Researcher: The target is coenzyme PQQ synthesis protein D (PqqD) from Clostridium collagenovorans: MIQDVIWETKGLIKKIEVINMEIKLNKNIVYRYESKLFGGKTFIFNINDQKILLSDILAFDILRLIENEARSVEEIICTMNEKYKRDISDKIRVFISKMCSNQILIQN

The starting binder is a nanobody: EVQLVESGGGLVQAGGSLRLSCAASGRIFFIFRMGWFRQAPGKERTFVARIVWFVGITYYADSVKGRFTISRDNAKNTVYLQMNSLKPEDTAIYYCAAEAFTSTNGLQDYWGQGTQVTVSS

The two are predicted to dock like this:
């Protein structure tokens, strides 16, 4: 459902590689978790265009996982599902799609 | 919810220096960035400098690069604008501005009352 929508939005090149697509953190992205900001928020800032986005603790965990090394979408999903002890695959796919459209995450 | 109070303006000779201060109070934990704008007589308010609070990254208008420095004092919740090599064209009302996060993940702007800087030749 959500995965299908994400792939169709991104066109043909995404349909066959969703699970195996490697994602890395774009250059010039700074992120930080702030526990005191409205009960805990992750801010994500692009130094070049000065755009700011607020997200949650899942965002921090994903960005931390990939900050030094590209990882496949499948690996991110598996790692986060194990960490959170539940299936949050759809939330992760939506997050990755949003971050790619904002040029925070990029395909390797 | 955020209050900004500027100080440090005044009259100075060309080539001189001034240091502006902007003290923030209220809901300061929500401040994303702070900075300075200026407005010369008969002109629109223009960007001078800003600092992103959480990371300390600074940005400057081209007209002030190398002459002005923005900095912060975390203990005092205060932002400074050190203005060196002042020129008559720097004459303006200088406004402190802050952008703070809202509970809906948006930004809210706050402005100080302004402080006059006059650079005489």
């Amino acid at each position: 459902m959500i995965q299908d929508v994400i792939w169709e939005t991104k066109g043909l090149i995404k349909k066959i590689e969703v699970i195996n697509m490697e994602i890395k953190l774009n250059k010039n992205i700074v992120y930080r978790y702030e526990s005191k900001l409205f009960g805990g928020k992750t801010f994500i800032f692009n130094i070049n265009d000065q755009k700011i986005l607020l997200s949650d603790i899942l965002a921090f965990d994903i960005l931390r996982l990939i900050e030094n090394e590209a990882r496949s979408v499948e690996e991110i999903i598996c790692t986060m599902n194990e960490k959170y002890k539940r299936d949050i695959s759809d939330k992760i796919r939506v997050f990755i799609s949003k971050m790619c459209s904002n040029q925070i995450l990029i395909q390797n | 919810e955020v209050q900004l109070v500027e100080s440090g303006g005044g009259l100075v000779q060309a080539g001189g220096s001034l240091r502006l201060s902007c003290a923030a109070s209220g809901r300061i934990f929500f401040i994303f960035r702070m900075g300075w704008f200026r407005q010369a007589p008969g002109k629109e308010r223009t960007f001078v400098a800003r600092i992103v609070w959480f990371v300390g990254i600074t940005y400057y208008a081209d007209s002030v690069k190398g002459r002005f420095t923005i900095s912060r004092d975390n203990a005092k919740n205060t932002v400074y604008l050190q203005m060196n090599s002042l020129k008559p064209e720097d004459t303006a009302i200088y406004y402190c501005a802050a952008e703070a996060f809202t509970s809906t993940n948006g930004l809210q702007d706050y402005w100080g009352q302004g402080t006059q800087v006059t650079v005489s030749s």

Where do they meet?

Modeller: On target strands carrying V30, Y31, R32, E34, K41, F43, F45, Q50, I52 and L54, and loops carrying L37, F38 and I47. All structures and binding effects here are computed, not measured. Numbering is sequential along each chain, without an antibody scheme. Each candidate is compared with the parent, the best design so far.

Researcher: What do N105→L and G106→A do in CDR3?

Modeller: N105 hydrogen-bonds to target K41 and rests against target L54, while G106 has no steady contact. The candidate ranks higher and becomes the parent. The leucine gives up that bond and packs against target F38 and L54, and the alanine stays free. A nonpolar side chain plausibly suits this greasy patch, though neither mutation is tested alone.

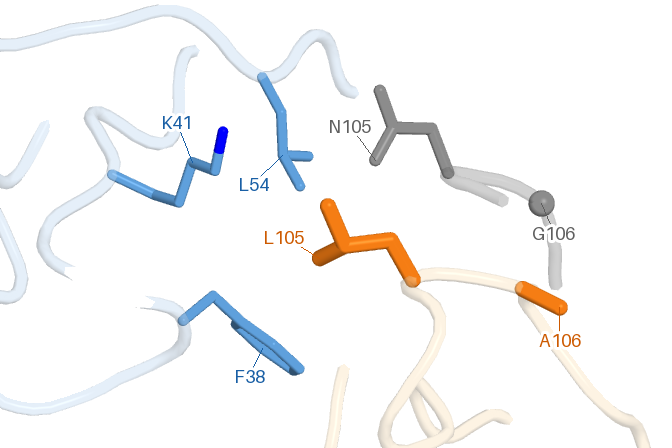
N105→L and G106→A near target F38, K41 and L54, with the old binder overlaid on the new pose: old side chains gray, new orange, target blue. In every panel, a dashed line is a polar contact in that particular model; the text goes by what most predictions agree on, which may be fewer bonds.

Researcher: And Y59→I with T102→R?

Modeller: Y59, in CDR2, lies against target F45 and Q50 and hydrogen-bonds to the backbone of target I47. T102, in CDR3, grazes target F38. The pair badly underperforms in silico, with no reliable pose. Isoleucine cannot make tyrosine's hydrogen bond, but the bulky, charged arginine could also be responsible.

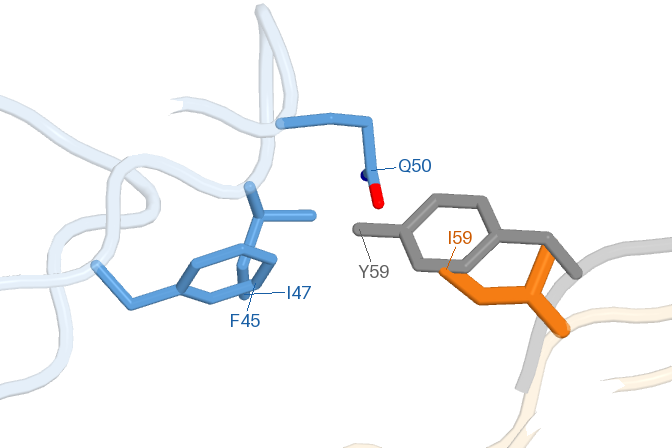
Y59→I beside target F45, I47 and Q50.

Researcher: How about R33→F in CDR1?

Modeller: In this parent, R33 only brushes target Q50. The mutation is expected to reduce affinity. The new ring does reach target F45, so the contacts leave the drop unexplained.

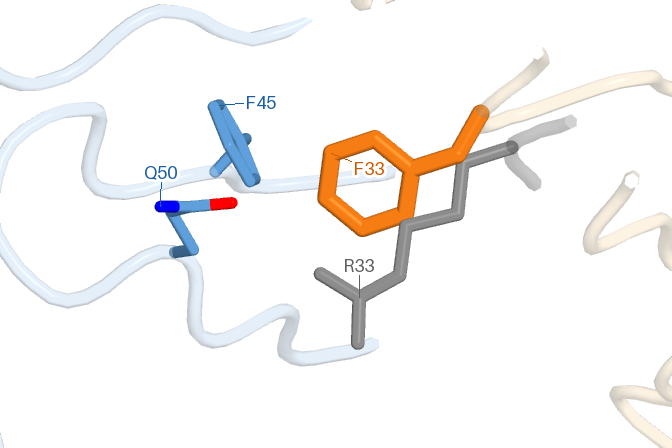
R33→F with target F45 and Q50.

Researcher: What about R33→E together with L105→I?

Modeller: R33 has that faint contact with target Q50, and L105 sits against target F38 and L54. This candidate ranks far lower and has no dependable pose. Either the reversed charge or isoleucine's branching near the backbone might disturb the fit.

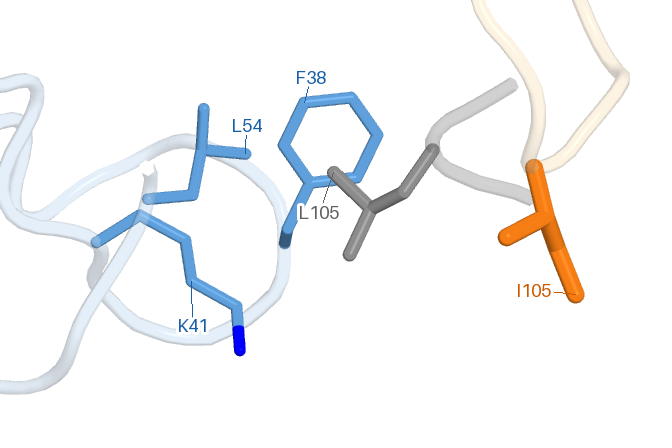
L105→I, overlaid on the parent's pose, near target F38, K41 and L54.

Researcher: Suppose CDR2 takes R50→K and V55→I.

Modeller: Binder R50 hydrogen-bonds to target Q50, and V55 touches target V30. Together the mutations underperform in silico. Lysine keeps the bond, but the isoleucine meets target F45 instead of V30, and binder F101 loses target I52. These conservative changes may shift the packing unfavorably, with neither singled out.

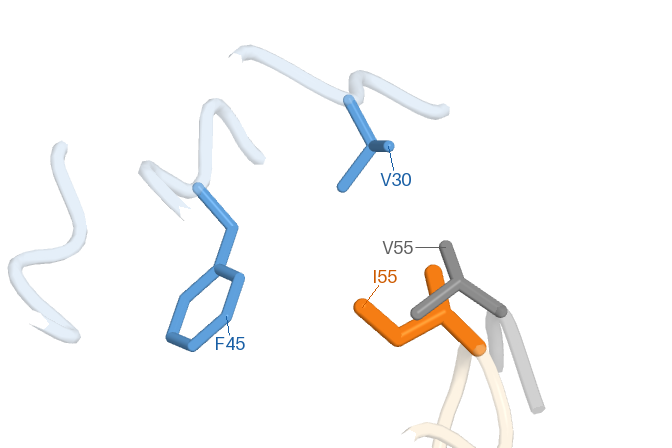
V55→I with target V30 and F45.

Researcher: And V55→F alone?

Modeller: Again the valine starts against target V30. This mutation is expected to enhance affinity and is carried forward. The phenylalanine spans target V30, Y31, R32, F43 and F45, and binder I57 also gains target F45. A large, flat ring probably covers aromatic strand surface that valine cannot reach.

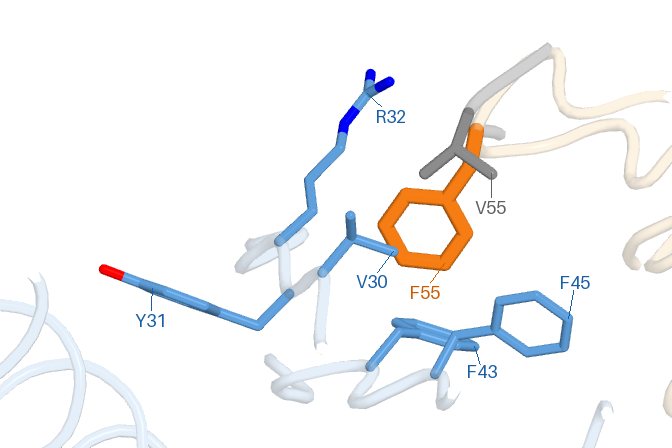
V55→F among target V30, Y31, R32, F43 and F45.

Researcher: What happens with F54→I and F55→Q?

Modeller: Binder F54 lies against target R32, E34 and F43, and its backbone hydrogen-bonds to that arginine. F55 covers the patch just described. The candidate ranks much lower, without a trustworthy pose. Removing both rings and putting a polar amide on a largely nonpolar surface probably costs too much packing.

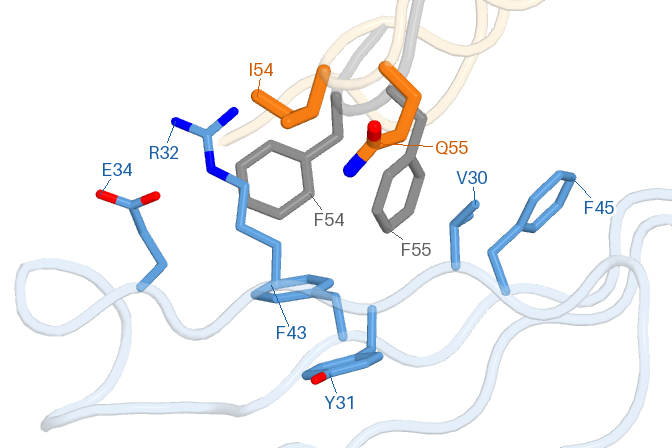
F54→I and F55→Q, overlaid on the parent's pose, with target V30, Y31, R32, E34, F43 and F45.

Researcher: What if the only mutation is F54→L?

Modeller: The starting contacts are the same, target R32, E34 and F43. Leucine outperforms phenylalanine in silico, giving a new parent. It retains all those contacts and the backbone bond, so they don't account for the gain. Perhaps a smaller side chain fits more easily beside binder F55.

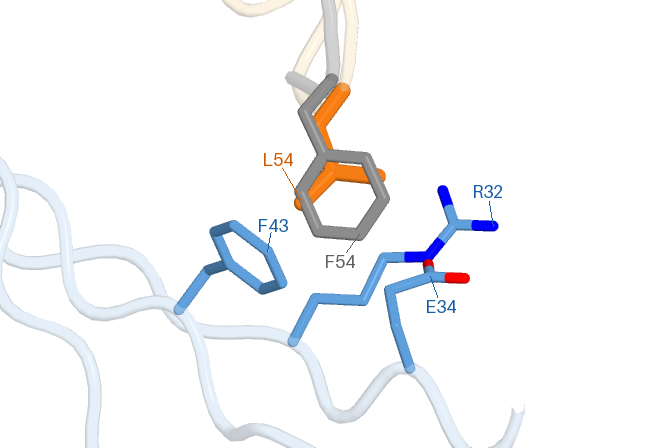
F54→L against target R32, E34 and F43.

Researcher: Back in CDR3, what does T102→N do?

Modeller: The threonine only skims target F38. The ranking is essentially unchanged, and the parent stays. Asparagine makes no steady contact, suggesting that the original touch contributes little.

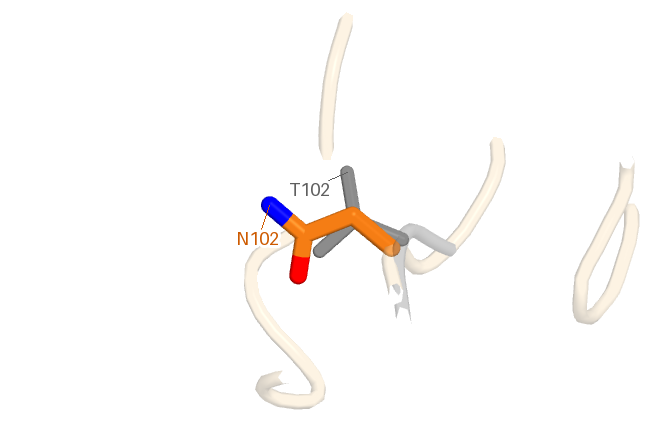
T102→N, with no target residue close enough to draw.

Researcher: What about F55→Y and F101→Y together?

Modeller: F55 spans the strand patch, and F101, in CDR3, packs against target F43 and L54. A large reduction in affinity is expected. Y55 hydrogen-bonds to the backbone of target F43 but stops packing against that residue and target R32. Y101 trades target F43 for F38, and binder L105 loses target L54. Accommodating a hydroxyl may cost more in packing than the new bond returns.

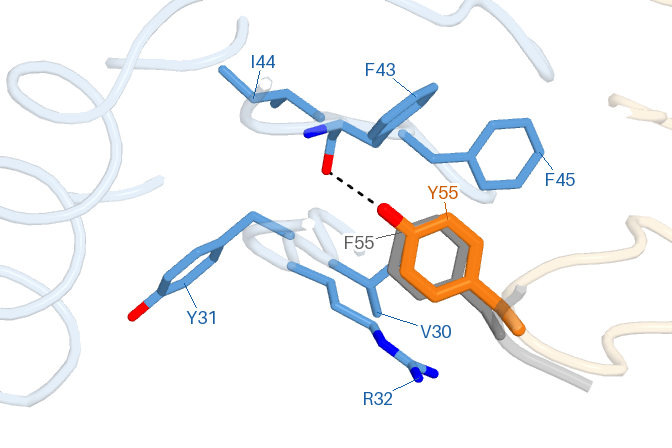
F55→Y with target V30, Y31, R32, F43, I44 and F45.

Researcher: And Y59→H with T102→N?

Modeller: Y59 has its contacts with target F45, Q50 and the I47 backbone, while T102 grazes target F38. The combination ranks lower. Histidine hydrogen-bonds to target Q50 but loses the others, and binder L105 leaves target L54. Since T102→N alone is neutral, the likely cause is the shorter reach at binder position 59.

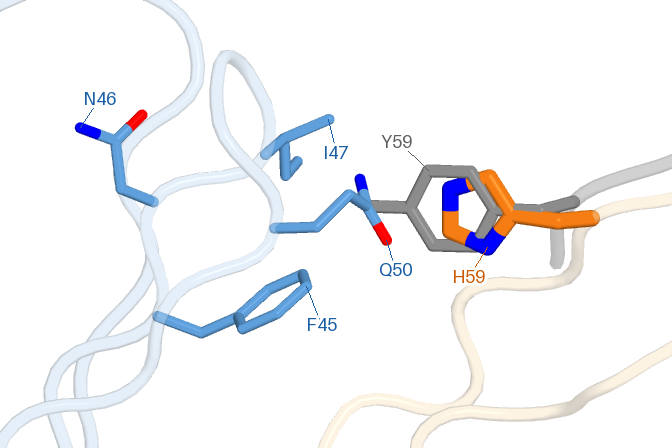
Y59→H near target F45, N46, I47 and Q50.

Researcher: How does S103→D fare in CDR3?

Modeller: The serine makes only glancing contact with target F38. The candidate performs on a par with the parent in silico and isn't kept. Aspartate is just as peripheral, so its charge can probably stay in water.

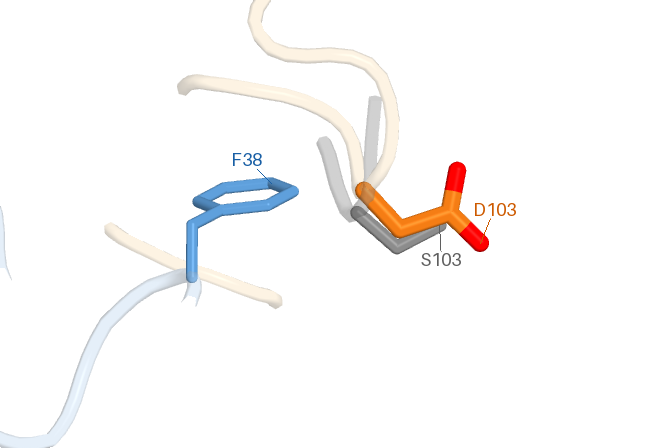
S103→D beside target F38.

Researcher: What do F55→L and F101→I do?

Modeller: F55 covers target V30, Y31, R32, F43 and F45, and F101 meets target F43 and L54. The candidate severely underperforms in silico and yields no credible pose. Both replacements are hydrophobic, which suggests that size and shape also matter at one or both positions.

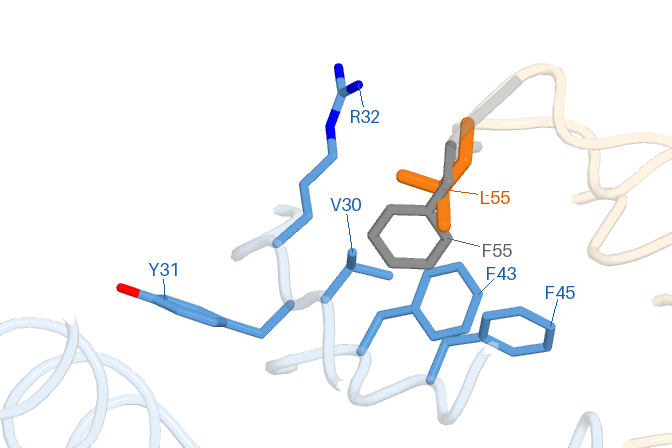
F55→L among target V30, Y31, R32, F43 and F45.

Researcher: And S103→P?

Modeller: That serine sits at the fringe of target F38. No appreciable change in affinity is expected, so the parent stands. Proline makes the same faint contact, and the loop apparently tolerates its rigidity.

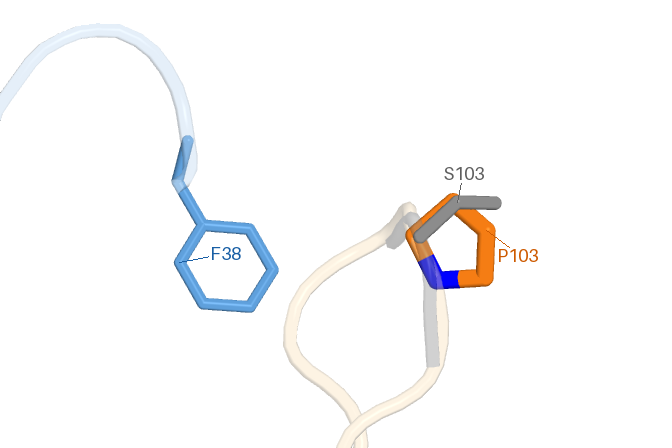
S103→P beside target F38.

Researcher: What about F32→P with S103→T?

Modeller: Binder F32, in CDR1, rests on target F45 and I52, while S103 brushes target F38. This pair ranks far below the parent. Proline scarcely reaches target I52, threonine stays peripheral, and binder L54, F101 and L105 each lose a contact. Given the tolerance at position 103, losing the ring or bending CDR1 is the likelier cause.

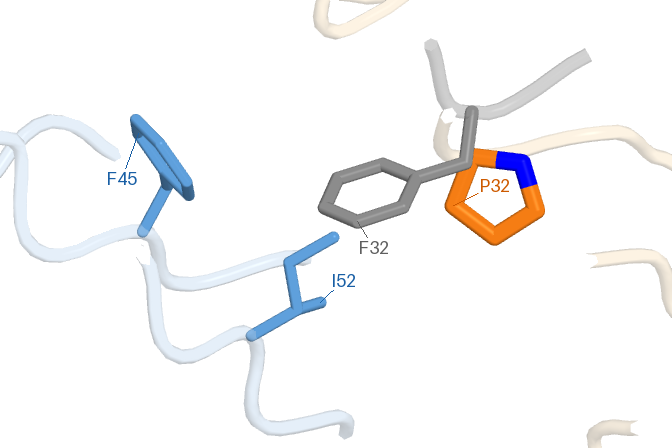
F32→P with target F45 and I52.

Researcher: What does F101→L do by itself?

Modeller: The ring lies against target F43 and L54. Leucine is expected to reduce affinity. It keeps both contacts, and binder F32 gains target F43, but binder F55 loses that residue and binder L105 loses target L54. The larger ring may help hold its neighbors in place.

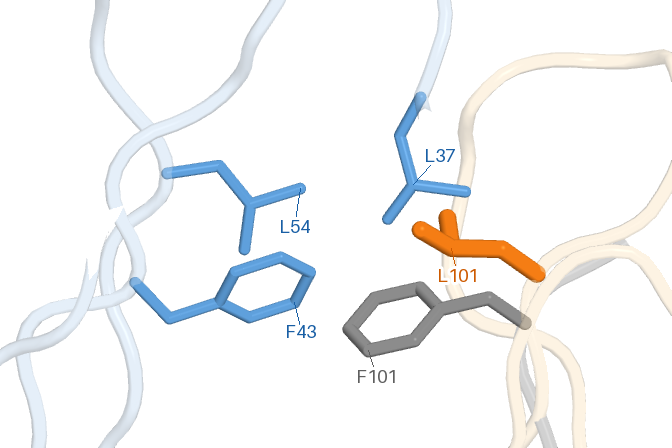
F101→L near target L37, F43 and L54.

Researcher: And Y59→K with F101→N?

Modeller: Y59 engages target F45, I47 and Q50, and F101 engages target F43 and L54. The candidate ranks far lower, and its pose is unreliable. Charged and polar replacements probably cover these nonpolar surfaces poorly, though their separate effects are unknown.

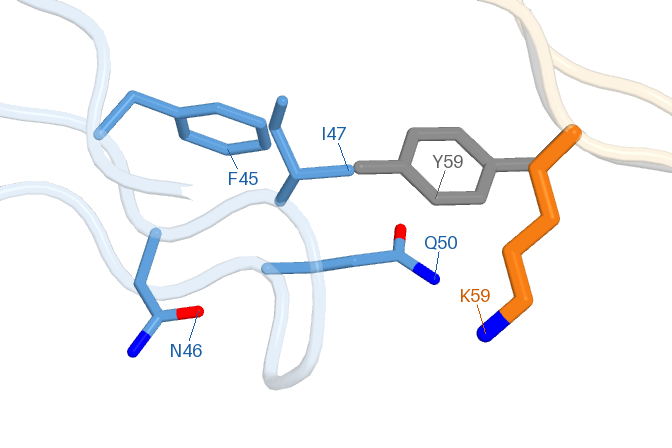
Y59→K, overlaid on the parent's pose, near target F45, N46, I47 and Q50.

Researcher: What about F101→Y alone?

Modeller: F101 again starts on target F43 and L54. Tyrosine ranks about level and isn't adopted. It moves from target F43 to F38, and binder L105 loses target L54. Either ring seems adequate here, which points to F55→Y as the main liability in the earlier tyrosine pair.

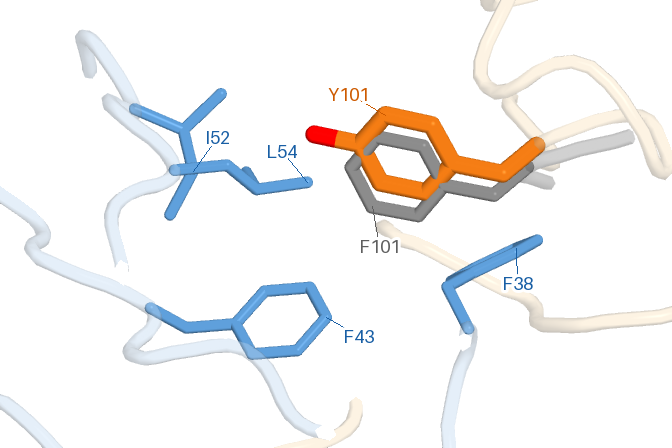
F101→Y with target F38, F43, I52 and L54.

Researcher: What happens with F30→S and R33→F in CDR1?

Modeller: Binder F30 packs against target L37 and F43, and R33 now hydrogen-bonds to the backbone of target Q50. The pair outperforms the parent in silico and is kept. S30 touches target F38, F33 lies against target F45 and Q50, and binder F32 gains target F43, although binder R50 loses its bond to target Q50. R33→F alone ranks lower in an earlier parent, so context may matter: removing one ring could let CDR1 settle around another. Neither mutation can be credited separately.

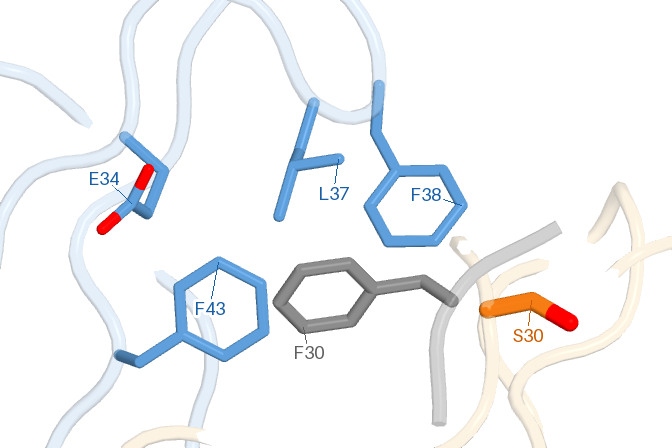
F30→S near target E34, L37, F38 and F43.

Researcher: Which design is best overall?

Modeller: That candidate, which carries F30→S, R33→F, F54→L, V55→F, N105→L and G106→A. It ranks far higher than the start, with a confidently predicted interface: EVQLVESGGGLVQAGGSLRLSCAASGRIFSIFFMGWFRQAPGKERTFVARIVWLFGITYYADSVKGRFTISRDNAKNTVYLQMNSLKPEDTAIYYCAAEAFTSTLALQDYWGQGTQVTVSS

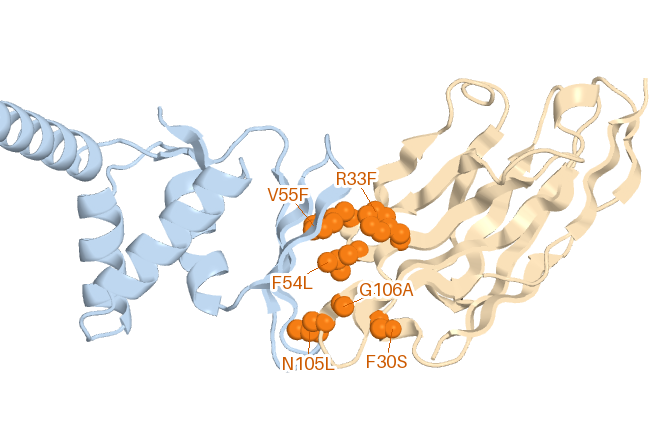
The final complex, with the target pale blue, the binder pale orange and side chains that differ from the start as orange spheres.

Researcher: So what does this target want from a binder?

Modeller: The predictions favor well-fitted nonpolar coverage of target F43, F45 and their neighbors. On the binder, that means phenylalanine at 55, an aromatic ring at 101 and probably one at 32. They prefer leucine at 54, whose backbone bonds to target R32, and tyrosine at 59, which reaches the backbone of target I47. Leucine at 105, against target F38 and L54, and serine at 30 with phenylalanine at 33 are supported only as parts of combined mutations.

Binder positions 102 and 103 seem peripheral, tolerating asparagine and aspartate or proline, respectively. The predictions argue against shrinking the rings at 32, 55, 59 and 101, adding a hydroxyl at 55, or giving up close packing for a new hydrogen bond.